Shaping a minibinder against Aspergillus epoxide hydrolase

The starting design is an 88-residue minibinder whose first strand pairs with a strand of the target, an Aspergillus epoxide hydrolase, while its second helix rests against a target helix. All structures and effects here come from computation, not experiment.

Target sequence: MSLPPGPLHEFLRGYFHLKSGSCARNYPRPLKSWTADELLQLPFYYIMPLEATMPEAIALDMKNEPENAQQLSQAWLPDSDLDVYVAEYGRTGFQGGLNWYRVRTAADGRFTRDFDTFAGKKIEVPCAFVSGKMDWGIYQEPGALEKMVNGEVCSDFRFLRLIDGVGHWAPQESPDEVANAILRLVRSLE

Starting design: HRIFLFFFQLFIVVKKVSDDDFDVAIVFASDFFFDDDDDDDDDDDDDSSFMVFVFDFDDSDGDDDRDDFFADMKDYLTDFFRGRAFFI

The two are predicted to dock like this:
């Protein structure tokens, strides 16, 4: 890379890395409860100190990473892709996300009425759950993963796919495995 | 005719509309980069950590090679995921 990274680029590289399977320190386990002792198992970026901003917290935690850490996520998030994202957010000052995705999800509202209709009852259609195996999000609420797969939420739950070596950004970190899981569900209805 | 799931991470829901037509809904629990900055906002709606994409895969061509249909579906989904859906 011939250009020095700016502060936003550095922050986003660290943020993506720390939550990903590229970060070897991500070895989550199901929390037993929401007690203080259990919550201390969550990564620093889930529980920010009162005296740090998110960029400061990420920069601090990146000091715990090996010297080559910023190169590890290049395999699934090269600088060329990250630079596009940095340029868009740097220009717009985007707060809290991808408004362009929000517009698309609103346009895809043909499932929204089904959600409203199903409020307070089980989902009775074929479904599957896919996540990176190293994603704290599936472990941080006690019992939630079990509830997802045990028929309490979905009456026609087909499978759980936890992708080895993949963290929070599964479609980015391993697009082929996510696509394979989707096809598995579709083909199960043949 | 409609089937789907509400959850964090990726829930995949498929509606089999016909033997040749599938509606696929993918629910993403996707963190935006600055979602933790919303701790001060009580009702920072959770749109930023929840997105739904709906795909319609239709094998209604006159030439019904089933293996090609699924291979095209995989190619489409893989290309969609290769960073384009989350960065553009």
């Amino acid at each position: 890379m011939s250009l020095p990274p700016g502060p936003l680029h550095e922050f986003l590289r660290g943020y993506f890395h720390l939550k990903s399977g590229s970060c070897a320190r991500n070895y989550p386990r199901p929390l037993k409860s929401w007690t203080a002792d259990e919550l201390l198992q969550l990564p620093f970026y889930y529980i920010m100190p009162l005296e740090a901003t998110m960029p400061e917290a990420i920069a601090l935690d990146m000091k715990n990473e090996p010297e080559n850490a910023q190169q590890l996520s290049q395999a699934w998030l090269p600088d060329s892709d990250l630079d596009v994202y940095v340029a868009e957010y740097g220009r717009t000052g985007f707060q809290g996300g991808l408004n362009w995705y929000r517009v698309r999800t609103a346009a895809d509202g043909r499932f929204t009425r089904d959600f409203d209709t199903f409020a307070g009852k089980k989902i009775e259609v074929p479904c599957a759950f896919v996540s990176g195996k190293m994603d704290w999000g599936i472990y941080q609420e006690p019992g939630a993963l079990e509830k997802m797969v045990n028929g309490e939420v979905c009456s026609d739950f087909r499978f759980l796919r936890l992708i080895d070596g993949v963290g929070h950004w599964a479609p980015q970190e391993s697009p082929d495995e996510v696509a394979n899981a989707i096809l598995r569900l579709v083909r199960s209805l043949e | 005719h409609r089937i789907f799931l509400f959850f964090f991470q990726l829930f995949i829901v498929v509606k089999k509309v016909s033997d040749d037509d599938f509606d696929v809904a993918i629910v993403f629990a996707s963190d935006f980069f600055f979602d933790d900055d919303d701790d001060d906002d009580d009702d920072d709606d959770d749109d930023s950590s929840f997105m739904v994409f709906v795909f319609d895969f239709d094998d209604s061509d006159g030439d019904d090679d089933r293996d090609d249909f699924f291979a095209d579906m995989k190619d489409y989904l893989t290309d969609f995921f290769r960073g384009r859906a989350f960065f553009i």

Binder L10 and I12 make backbone hydrogen bonds to target V130 and A128. Nonpolar side chains cover target I182, L185 and V186, with salt bridges nearby. Each step is compared with the reference, the best design so far. Changed positions are always the binder's.

Step 1 changes F to Y at position 11, V to I at 52 and L to N at 77. F11 packs on target F129 and M148, V52 grazes target T105 and F115, and L77 meets target I182. How does the variant compare? It is predicted to bind far worse, with no reliable pose. Added polarity at nonpolar contacts may be responsible, but the changes cannot be separated.

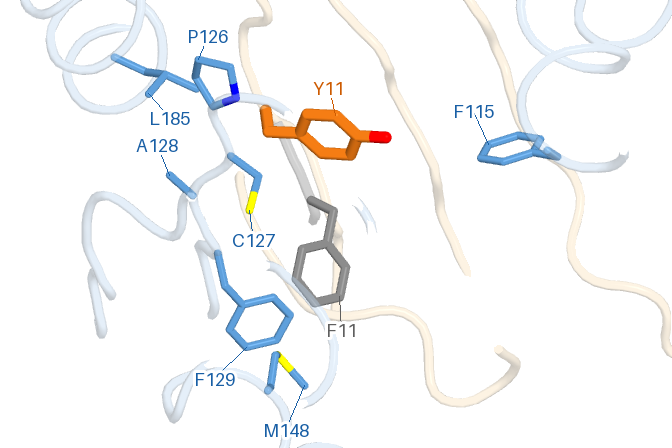
F to Y at 11, overlaid on the earlier pose near target F129 and M148, with the old side chain gray, the new orange and target residues blue. The close-ups each come from a single predicted structure, whose polar contacts are dashed; the text counts only contacts that most of the models share.

Step 2 changes F to Y at position 7, I to V at 12 and D to A at 67. F7 has no steady partner, I12 packs on target V130, I182 and L185, and D67 pairs with target R187. Does recognition improve? No, predicted recognition is about the same. Y7 brushes target H168, while V12 keeps its backbone bond but loses side-chain contact with V130. The salt bridge also goes, so it seems dispensable here.

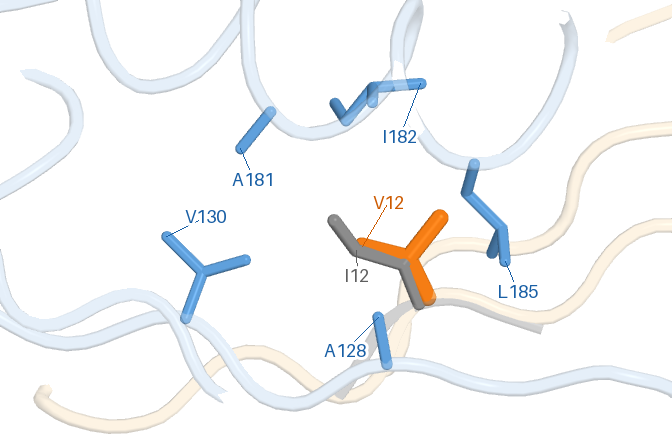
I to V at 12, near target V130, I182 and L185.

Step 3 changes I to S at position 88, a loop residue whose backbone hydrogen-bonds to target W100. How should this rate? It probably matches the reference. S88 finds no lasting partner, and contacts gained elsewhere as the pose shifts may compensate.

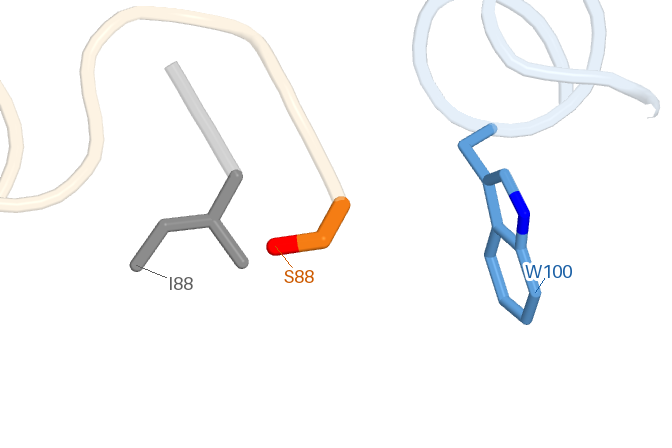
I to S at 88, near target W100.

Step 4 makes loop changes: D to S at position 31, F to Y at 32 and A to L at 85. D31 bonds with target K19 and H168, F32 has no steady partner, and A85 grazes target W100. Would this give a better binder? No, the prediction is an equivalent one. S31 loses those bonds and Y32 stays unengaged, while L85 reaches target L77 and Y85. Gains and losses may cancel.

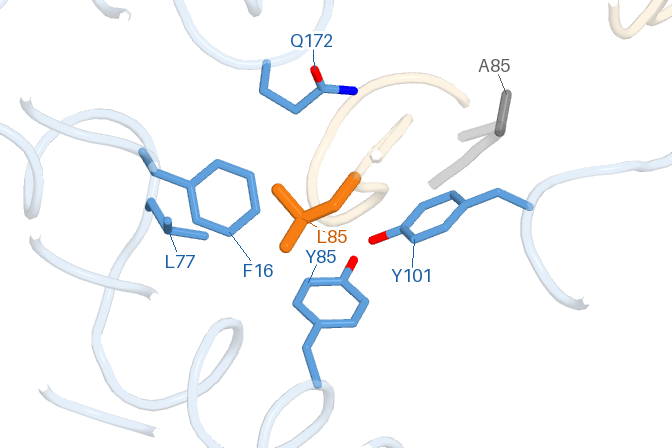
A to L at 85, near target L77 and Y85, with the old binder overlaid on the new pose.

Step 5 changes F to Y at positions 22 and 70, and F to L at 86. F22 touches target V186, F70 target R187 and E190, and F86 target P171 and Q172. How does binding compare? It is predicted to be worse. Both tyrosines hydrogen-bond to target E190, but L86 leaves its old partners and binder D67 loses its salt bridge. The new bonds apparently do not repay the losses.

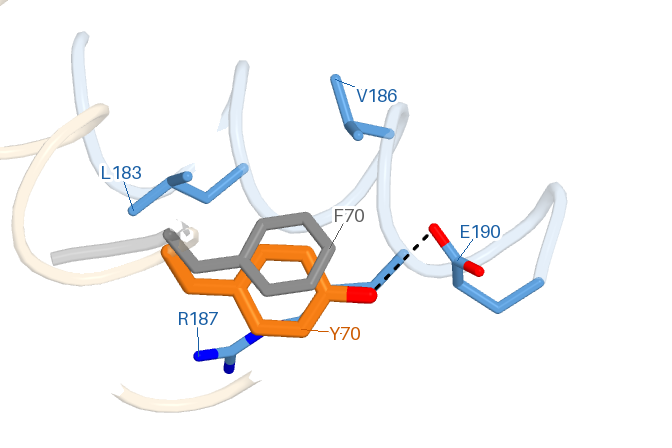
F to Y at 70, near target L183, R187 and E190.

Step 6 changes only L to D at position 77, where the binder's helix meets target I182. Is the target recognized better? No, predicted recognition worsens sharply, and no credible pose emerges. Burying a charge against isoleucine probably costs the water around it without supplying a partner.

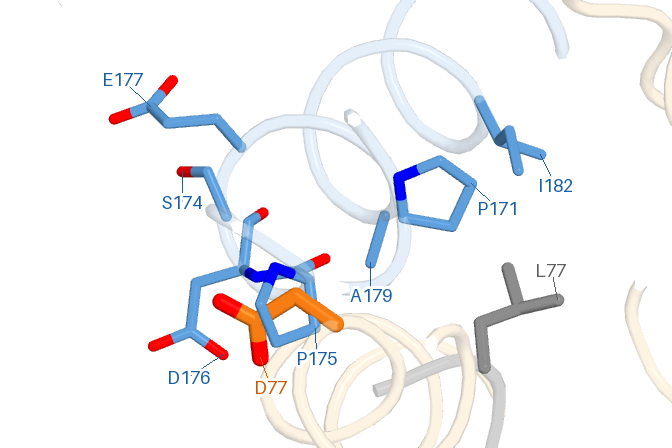
L to D at 77, overlaid on the earlier pose near target A179 and I182.

Step 7 changes I to Y at position 12, the strand residue facing target V130, I182 and L185. How does this measure up? It probably underperforms the reference by a wide margin, with no dependable placement. Since valine is tolerated, this nonpolar site likely lacks room for a large ring with a hydroxyl.

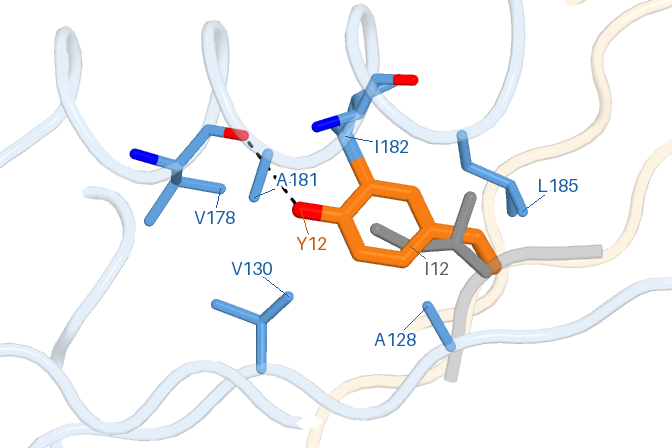
I to Y at 12, near target V130, I182 and L185.

Step 8 changes F to L at position 11, which lies on target F129 and M148. Would this be a better binder to order? Yes, a better one is predicted, and it becomes the reference. L11 packs on target C154 instead. A smaller, still nonpolar side chain may fit more easily beside the paired strands, though the contacts alone do not explain the gain.

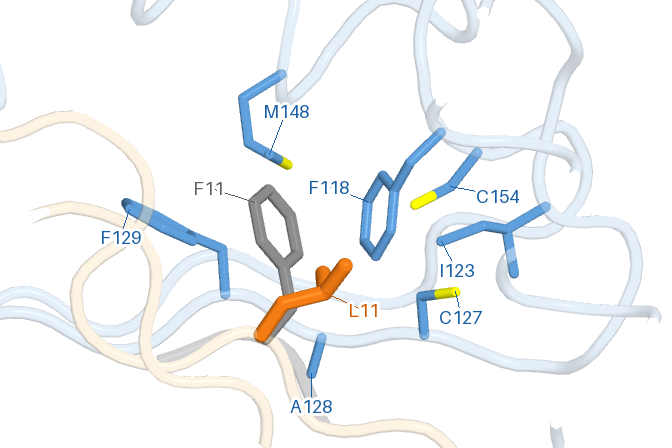
F to L at 11, near target F129, M148 and C154.

Step 9 changes F to I at position 4, a loop residue that only skims target Q140. How does it compare with the reference? Predicted binding is comparable. I4 has no steady partner, suggesting this position contributes little.

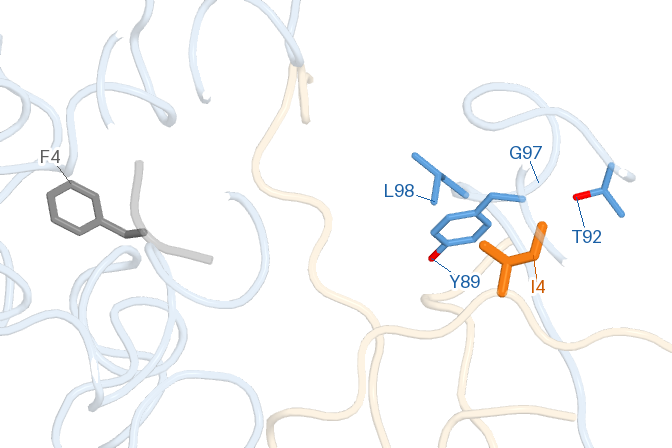
F to I at 4, near target Y89 and L98, with the old binder overlaid on the new pose.

Step 10 changes V to A at position 13, I to L at 26 and L to F at 77. V13 packs on target F111 and V125, and the others on target I182. Do these confer better recognition? Yes, predicted recognition improves, and all three carry forward. A13 makes only light contact, L26 stays on I182, and F77 covers target A179 as well as I182. Broader nonpolar coverage may help, but the pose shifts and no single change can be credited.

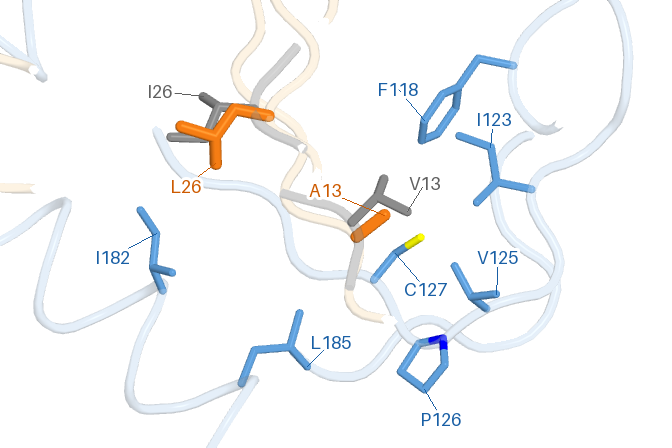
V to A at 13 and I to L at 26, near target V125 and I182.

Step 11 changes S to G at position 48, in the first helix, with no regular target contact. What is the likely effect? It probably matches the reference. G48 is also unengaged, which may explain the indifference.

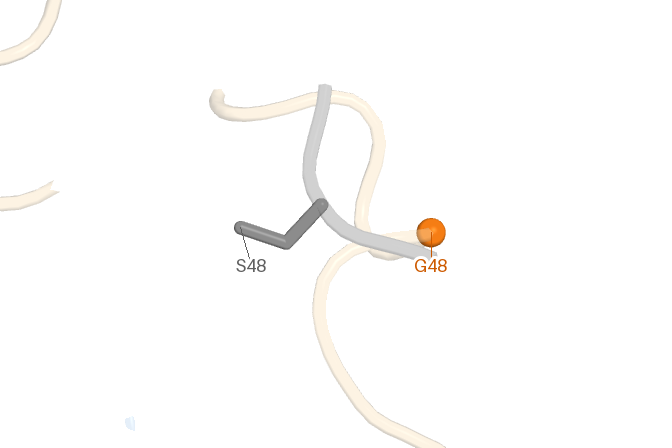
S to G at 48, with the old binder overlaid on the new pose and no target residue close enough to draw.

Step 12 changes H to Q at position 1, I to V at 12 and F to Y at 53. H1 has no steady partner, I12 contacts target V130, A181, I182 and L185, and F53 rests on target V103. Is this a better binder? No, it is expected to be equivalent. Q1 and Y53 merely brush the target. V12 keeps its backbone bond and its packing on I182 and L185, which seems sufficient.

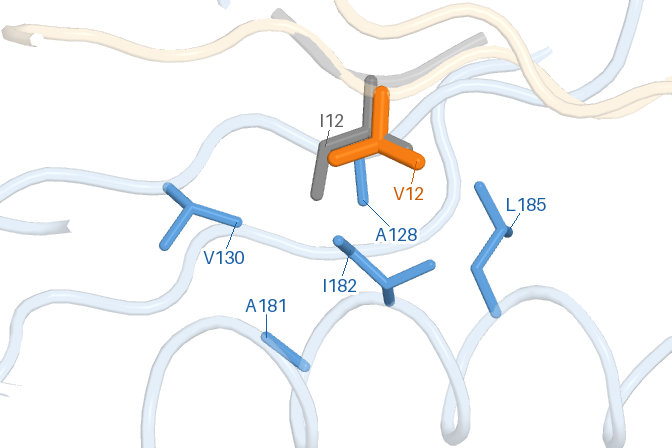
I to V at 12, near target A181, I182 and L185.

Step 13 changes L to E at position 11, F to L at 34 and F to Y at 77. L11 touches target C154, F34 has no steady partner, and F77 covers target A179 and I182. How does binding fare? It is predicted to be much worse, with no trustworthy pose. A charge at 11 or a hydroxyl at 77 could disrupt nonpolar packing, though neither is isolated.

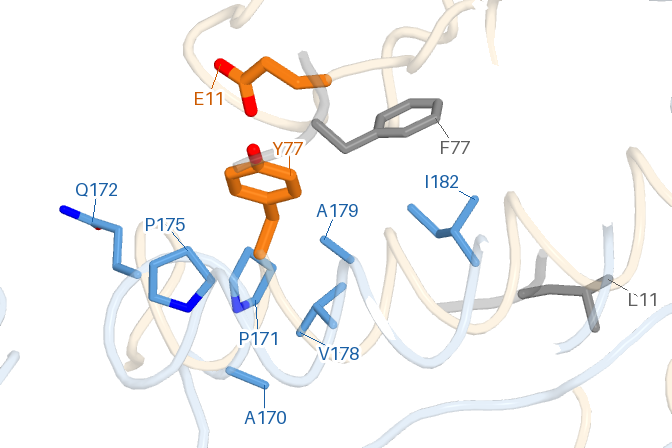
L to E at 11 and F to Y at 77, overlaid on the earlier pose, with target P171, A179 and I182 drawn.

Step 14 changes L to Y at position 10, K to H at 16 and D to I at 37. L10 pairs with the backbone of target V130, K16 packs on and hydrogen-bonds to target L189, and D37 is unengaged. Does recognition gain? No, it falls steeply in the prediction, leaving the pose uncertain. Disturbing both ends of the binder's first strand may be the cause, but the culprit is unknown.

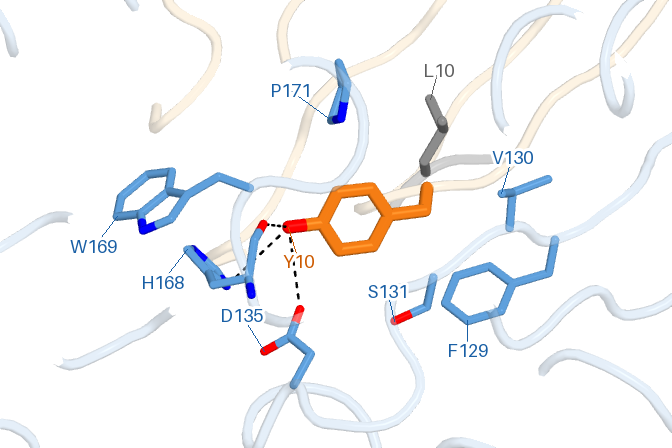
L to Y at 10, near target V130, H168 and P171.

Step 15 changes F to G at position 8, D to K at 23 and F to M at 81. F8 touches target H168, D23 target R110 and F111, and F81 target P171, P175, V178 and I182. How should this rate? It probably outperforms the reference and takes its place. G8 makes only glancing contact, K23 loses the salt bridge to R110, and M81 keeps its partners except I182. Binder K16 gains a salt bridge to target E190. Less bulk may let the binder settle differently, but the credit belongs to the set.

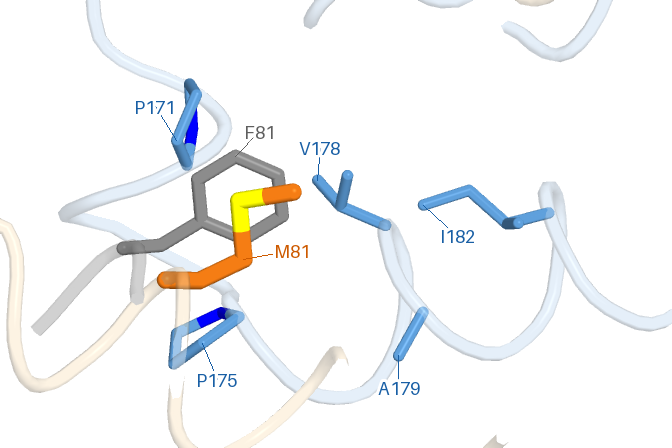
F to M at 81, near target P171, P175 and V178.

Step 16 changes V to I at position 52, on target F115. Would ordering this give a better binder? No, an equivalent one is predicted. I52 keeps the same partner, so the extra carbon seems to add little.

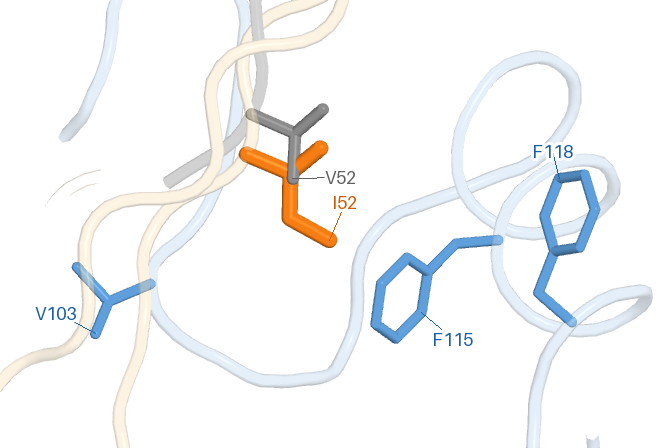
V to I at 52, near target V103 and F115.

The best design comes from step 15. It carries the changes of steps 8, 10 and 15 and is predicted to bind far better than the start.

Final design: HRIFLFFGQLLIAVKKVSDDDFKVALVFASDFFFDDDDDDDDDDDDDSSFMVFVFDFDDSDGDDDRDDFFADMKDYFTDFMRGRAFFI

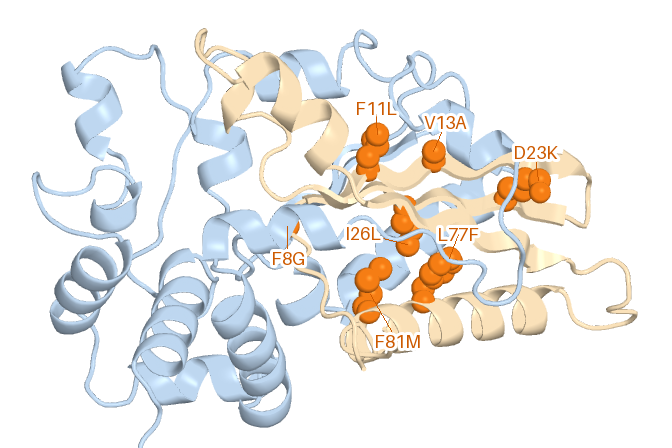
The final complex, with the target pale blue, the binder pale orange and side chains that differ from the start as orange spheres.

The predictions favor a binder strand whose positions 10, 12 and 14 pair with the backbone of target V130, A128 and P126. They favor leucine at 11 and a compact, branched side chain at 12, either isoleucine or valine. Nonpolar residues at 22, 26, 70, 73, 77 and 81 cover the target surface from P171 to V186, with leucine or phenylalanine suiting 77. Binder K16 and R66 meet target E190 at the edge, while several loop positions tolerate change. The predictions argue most clearly against tyrosine at 12 and aspartate at 77. Less certainly, since they come only in combinations, they disfavor other polar side chains at 11 and 77, and tyrosine at 10.